# Review of a minibinder against 3-hydroxyisobutyrate dehydrogenase

A phenylalanine lay at the heart of this site on 3-hydroxyisobutyrate dehydrogenase, on a strand that paired with a 66-residue minibinder. The structures and outcomes below were computed rather than measured, and remain plausible but untested predictions.

Target sequence: SKHNFAFLGVGAASSGKLTFMVGGAEEEFTAAKELLTCMGANVVYCGQVGTGQAAKICNNMLLAIGMIGTSETMNLGIRLGLDPKLLAKILNMSSGRCWSSDTYNPVPGVMEGVPSGNNYQGGFGTQLMAKDLGLAQNTATNTKTPVPLGSLAHQMYRMMCARGYANKDFSSVFQFLREEEEEEGQGQGQ

Starting binder: GMTLDVREDEAVITIGEEVKTYPKEGFRHQAVFADSDDGNVYFDLADPDQREAFFQFLAVVVEALN

Modelled complex:
């Protein structure tokens, strides 16, 4: 079984900002709602069995797309000569902000307390994100739902797994993008 | 305060003098996605190992609220 609660820090629990999305038979939801509500958490019934997994798949697809978008944007700005900390501050004061930019920034040295500051150790593994994106892709195919960015994100995270990133946090897509650039431009330089 | 005592077959929450007992198997037809600004985790409660991990996670949440 997976030990994913290390990814979900106690800070959110102590501030009462946890949301529990519960799926299953509605008549069985009462005990879950009662127990989880005792913790001051938001508790949402998502529908029959499987809807909690559907909510997870959707959430994590959006996280992957957002992390890639944040990583590409930060990389572009750094190439244009912007200081990474200043760029992150600008994005996070502006309409381009998202969780990946303001809470989980992928650029080393920009944000303390996130995996990018610790060589992408800990956090949510690239192989786990690739798995979730695969589930999202299968679901999209079965429901004939177009997910062009989700499909691209899936392929990127699979490529990362093949390139030694499987056990790094999924924000390591920033490092992956920079490493590809370095290989192309570094044929002679070190 | 509040305590959550995770036993072999049940979880017992105590709030002040109020005590409520939840058989762990009563959750077996459910799945829970927990989300926050710090990340997320998913538990398929049909799996006994994930069901146990879910209750242990809730114990951590309760400790943090104290």

Every swap was made in the binder, and each mutant was compared with the baseline, the best design so far.

## 1. Y42T, D49Y

Binder Y42 rested against target G52, Q53 and K56, while D49 had no lasting partner. Together, the swaps probably left the binder holding the target less tightly. No reliable pose emerged, but threonine may have been too small to replace the ring.

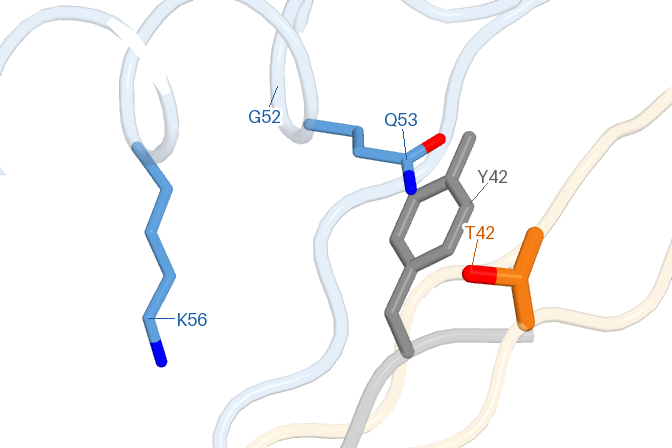
Y42T near target G52, Q53 and K56, with the old side chain gray, the new one orange and the target blue. These views use one predicted model apiece and draw its polar contacts as dashes; the text follows the consensus of the predictions, so the two can differ.

## 2. N40E, A64L

Binder N40 hydrogen-bonded to target N60, and A64 grazed target V10, A13 and S14. With both swaps introduced, predicted affinity fell. The binder's placement became uncertain; either the added charge or the added bulk could have been responsible.

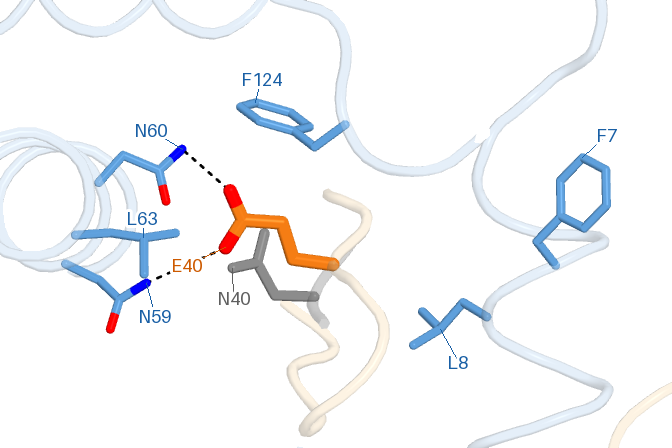
N40E near target N59, N60 and F124.

## 3. I13M, S36Q

Binder I13 leaned on target L35 and C38, and S36 skimmed target L8, A12, K17 and L18. The pair seemed to hurt modelled binding. Without a dependable pose, crowding by the longer side chains was only a guess.

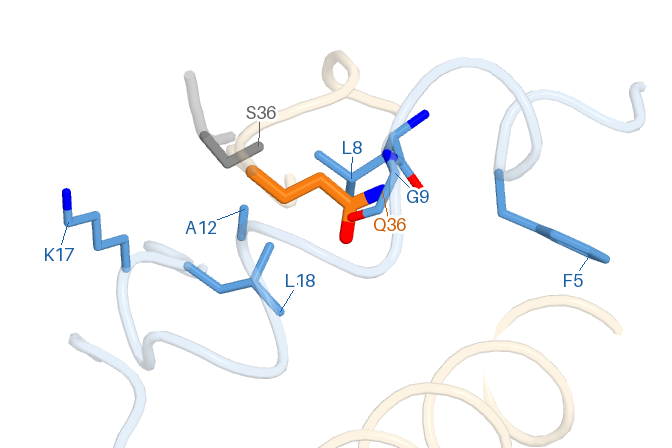
S36Q, laid onto the earlier pose, near target L8, A12, K17 and L18.

## 4. L4I, H29N, N40M

Binder L4 brushed target L35 and M39, while H29 and N40 hydrogen-bonded to target E28 and N60, respectively. Honestly, this mutant looked like a wash in the predictions, and was not kept.

Binder N29 preserved the bond to target E28, and I4 found no regular partner. Binder M40 traded the bond to target N60 for contact with L135, which may have compensated.

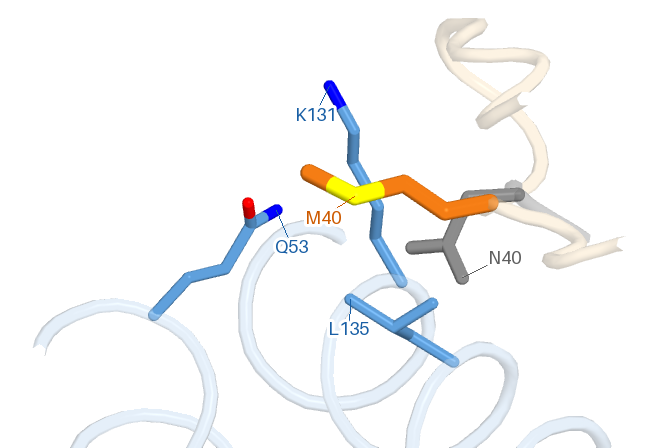
N40M near target Q53, K131 and L135, with the old binder laid onto the new pose.

## 5. P23L, N40Q, A64G

Binder P23 made no consistent contact, N40 bonded to target N60, and A64 sat at the fringe. The predicted binding verdict was steady, so the baseline stood. Binder Q40 kept an amide and the same bond, while L23 and G64 scarcely engaged the target, plausibly explaining the tolerance.

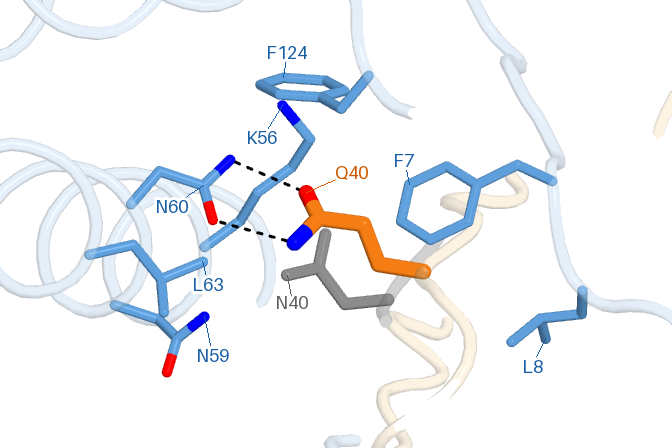
N40Q near target K56, N59 and N60.

## 6. I13T, F27S, F57R

Binder I13 and F27 covered the target helix around L35, and F57 nestled against target F5, L8 and F20. These swaps probably left binding far weaker. The mutant could not be placed reliably. Polar replacements likely undid the hydrophobic packing, though the blame could not be divided.

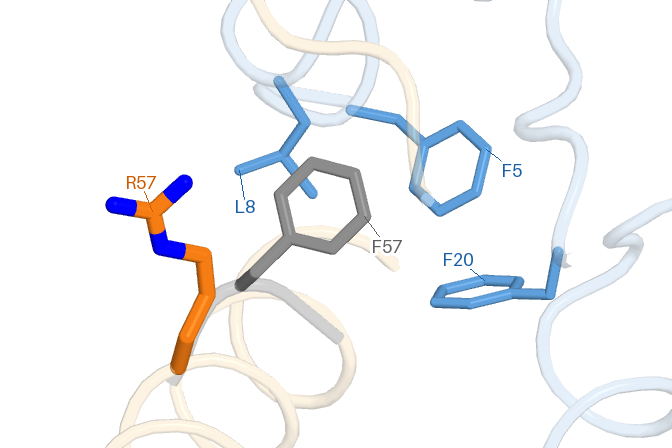
F57R near target F5, L8 and F20.

## 7. F33I, S36V, D38G

Binder F33 paired its backbone with target M21 and laid its ring against that residue, A55, K56 and N59. Binder S36 made only glancing contacts, and D38 bonded to the backbone of target A12. With the swaps in place, computed affinity dropped. No convincing pose remained; isoleucine may have lacked the ring's reach, or glycine loosened the loop.

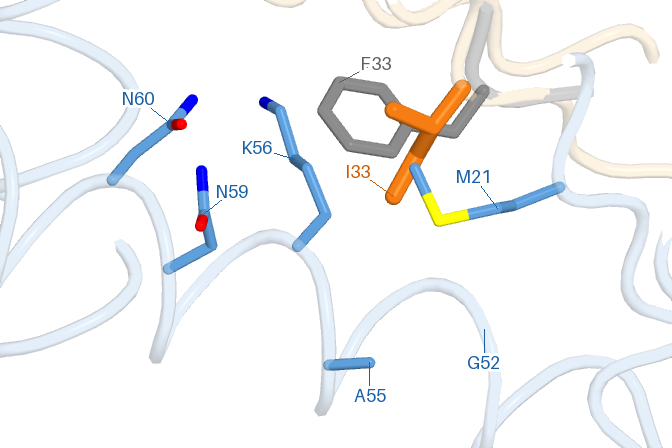
F33I near target M21, A55, K56 and N59.

## 8. V32I, N40Q, Q50E

Binder V32 touched target F20 and V22, N40 bonded to target N60, and Q50 had no regular partner. The combination seemed to help predicted binding and became the baseline.

Binder I32 kept the same neighbors, Q40 added contact with target F124, and E50 reached target S1. Binder H29 also gained backbone bonds to target A25 and E28. Fuller hydrophobic packing by isoleucine was a plausible contributor, but no swap was isolated, and N40Q had already appeared in a neutral mutant.

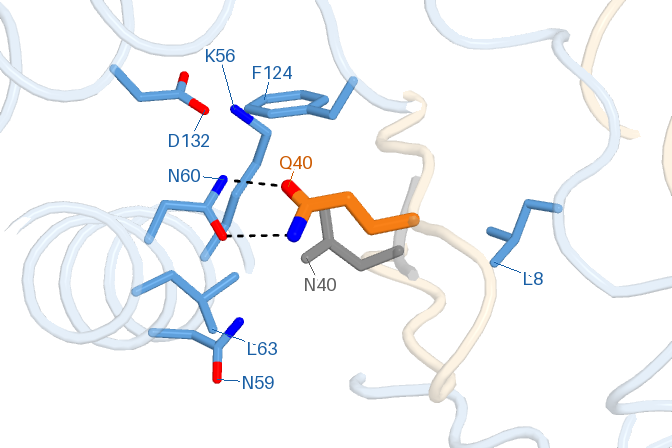
N40Q near target N60, L63 and F124.

## 9. Y22F, D38H, V60E

Binder Y22 lay on target A31, E34 and L35, hydrogen-bonding to the glutamate. Binder D38 bonded to the backbone of target G11, and V60 had no stable contact. Frankly, the modelled mutant looked like a step backward.

Binder F22 and H38 still touched the target but lost those bonds, and E60 only grazed target F5. The missing bonds may have mattered, as may binder I13 losing target L35.

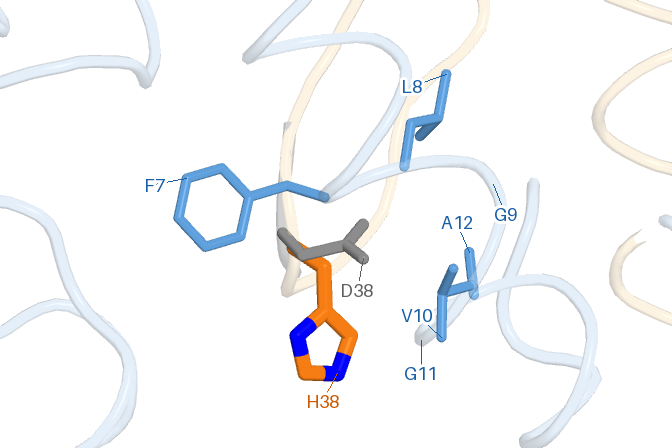
D38H near target F7, G11 and A12.

## 10. K20I, I32A, Q40M

Binder K20 formed a salt bridge with target E34, I32 covered target F20 and V22, and Q40 met target N60 and F124. The verdict on predicted binding was much worse. No trustworthy pose survived. Since M40 had been tolerated in mutant 4, a cavity left by alanine or the lost salt bridge seemed the likelier cause.

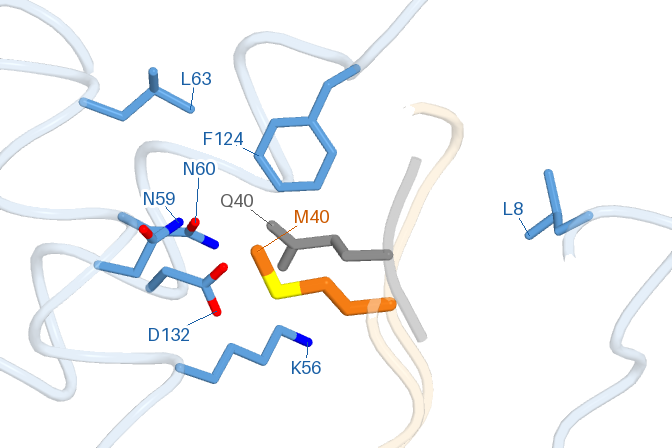
Q40M near target N60, L63 and F124.

## 11. K20L, Q30L

Binder K20 paired with target E34, while Q30 touched target V22 and bonded to the backbone of target E28. These swaps probably left binding about as tight, and were not kept.

Binder L20 lost steady contact, whereas L30 settled against target V22, G24 and E28. The salt bridge thus appeared dispensable, pointing suspicion at I32A in mutant 10.

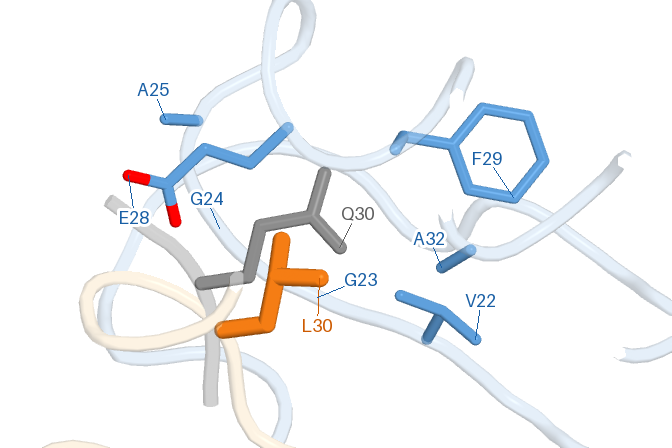
Q30L near target V22, G24 and E28.

## 12. F27W, R28K, G39W

Binder F27 sat on target A31, A32 and L35, while R28 and G39 brushed target E28 and L8, respectively. With these swaps introduced, expected affinity declined.

Binder W27 kept the same partners, W39 reached target L18, and K28 had no lasting contact. However, binder H29 lost its backbone bonds and F33 lost target N59, suggesting that the larger rings disturbed the fit.

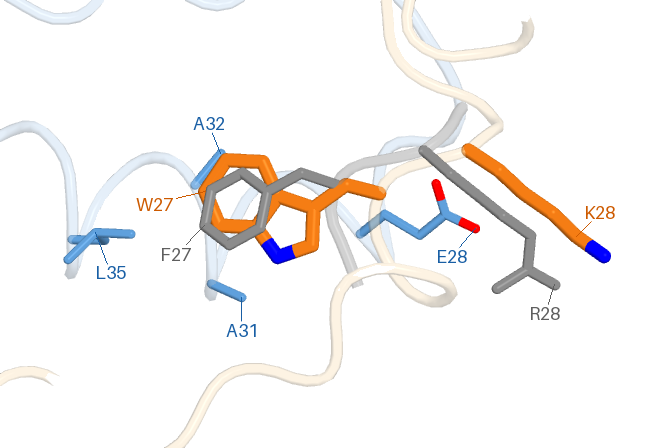
F27W and R28K near target E28, A31, A32 and L35.

## 13. F33M, F43W

Binder F33 spanned target M21 and the helix carrying K56 and N59, while F43 lightly met target F5. The pair appeared to harm computed binding.

Binder M33 kept its pairing with target M21 but lost the helix, and W43 merely skimmed target F20. As in mutant 7, losing the ring that bridged strand and helix was a plausible cause.

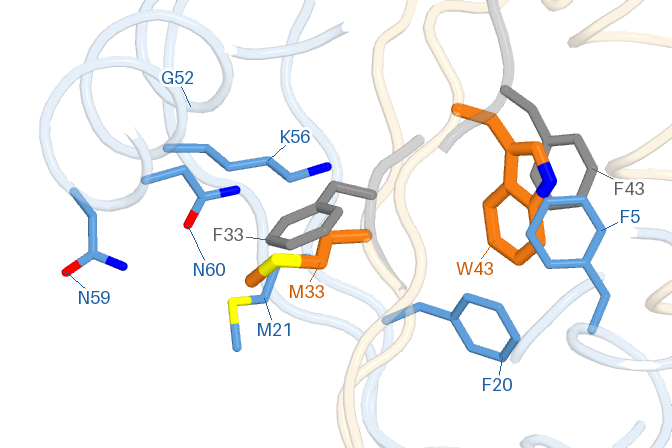
F33M and F43W near target F20, M21, K56 and N59.

## 14. Y22F, A31D

Binder Y22 hydrogen-bonded to target E34, and binder A31 made only a backbone pairing with target G23. In the predictions, this mutant looked like a large improvement, and it became the baseline.

Binder D31 kept that pairing and added bonds to the backbone of target G50, G52 and Q53. These lay at the start of a helix, where free backbone NH groups suit a carboxylate. Binder F22 kept its packing without the hydrogen bond. Helix capping was the likeliest explanation, although A31D was never tried alone.

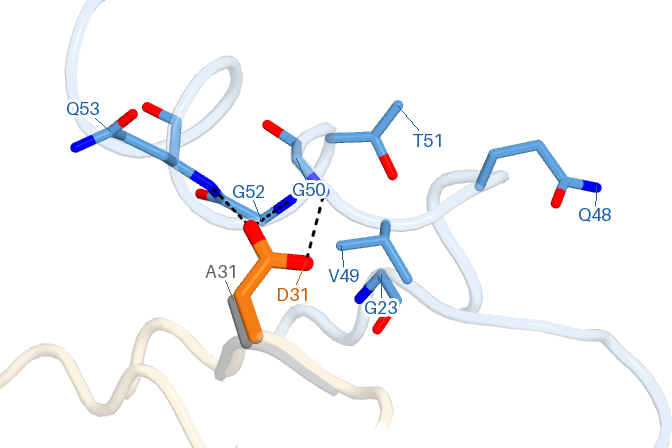
A31D near target G23, G50, G52 and Q53.

## 15. Q30L, D31E, Q40N

Binder Q30 bonded to target E28, D31 capped the target helix, and Q40 met target F5 and N60. On predicted binding, the verdict was worse.

Binder E31 still capped the helix, adding a bond to target T51; L30 touched target V22, G24 and E28; and N40 retained the bond to target N60. The contacts did not readily explain the decline, though glutamate's extra flexibility may have carried a cost.

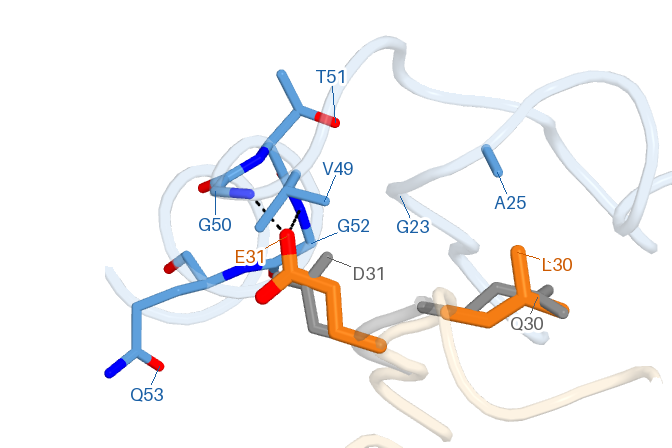
D31E and Q30L near target G23, G50, T51, G52 and Q53.

## 16. D31S, D37L, A64Y

Binder D31 supplied the cap, D37 bonded to target W99 and touched T103, and A64 rested on target V10. These swaps probably left the binder gripping far less tightly. The pose became unreliable. Serine may have capped poorly, leucine could not replace the side-chain bond, and tyrosine may have crowded the edge.

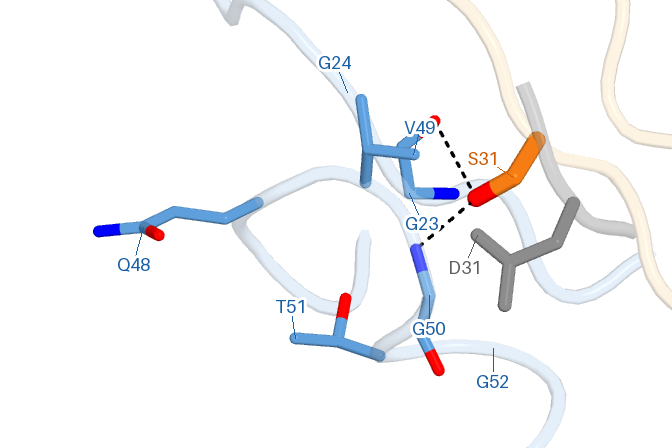
D31S near target G23, G50, T51 and G52.

## The resulting design and what the target wanted

Mutant 14 was the best overall. It carried Y22F, A31D, V32I, N40Q and Q50E, and was predicted to bind far better than the start, with a confidently modelled interface.

Final binder: GMTLDVREDEAVITIGEEVKTFPKEGFRHQDIFADSDDGQVYFDLADPDEREAFFQFLAVVVEALN

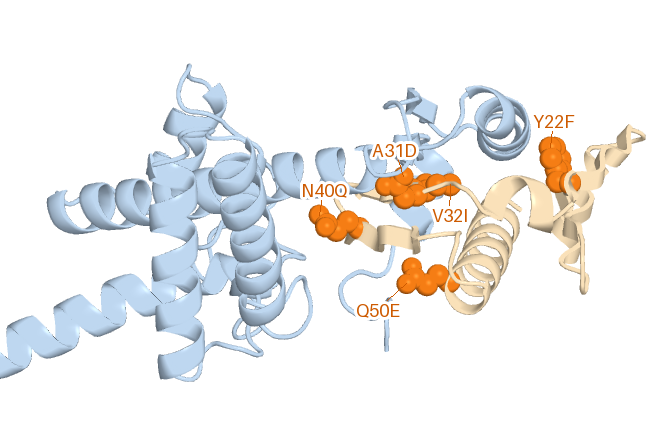
The final complex, with the target pale blue, the binder pale orange and the side chains changed from the start as orange spheres.

The predictions favored a binder strand paired with target T19, M21 and G23. Along it, they favored aspartate at 31 to cap the target helix, isoleucine at 32 over target F20 and V22, and phenylalanine at 33 to reach target K56 and N59. Hydrophobic binder residues I13, F22, F27, F57 and L58 covered the surface around target F20 and L35. Binder D37 and Q40 bonded to target W99 and N60, respectively, and Y42 lay against target Q53 and K56.

Because swaps always came in groups, single-position lessons remained inferences. Binder positions 20, 29, 30 and 40 showed some latitude. The predictions argued against making the hydrophobic face polar, shrinking binder position 32, removing the rings at 33 or 42, replacing the aspartate at 31, or adding bulky side chains at the rim.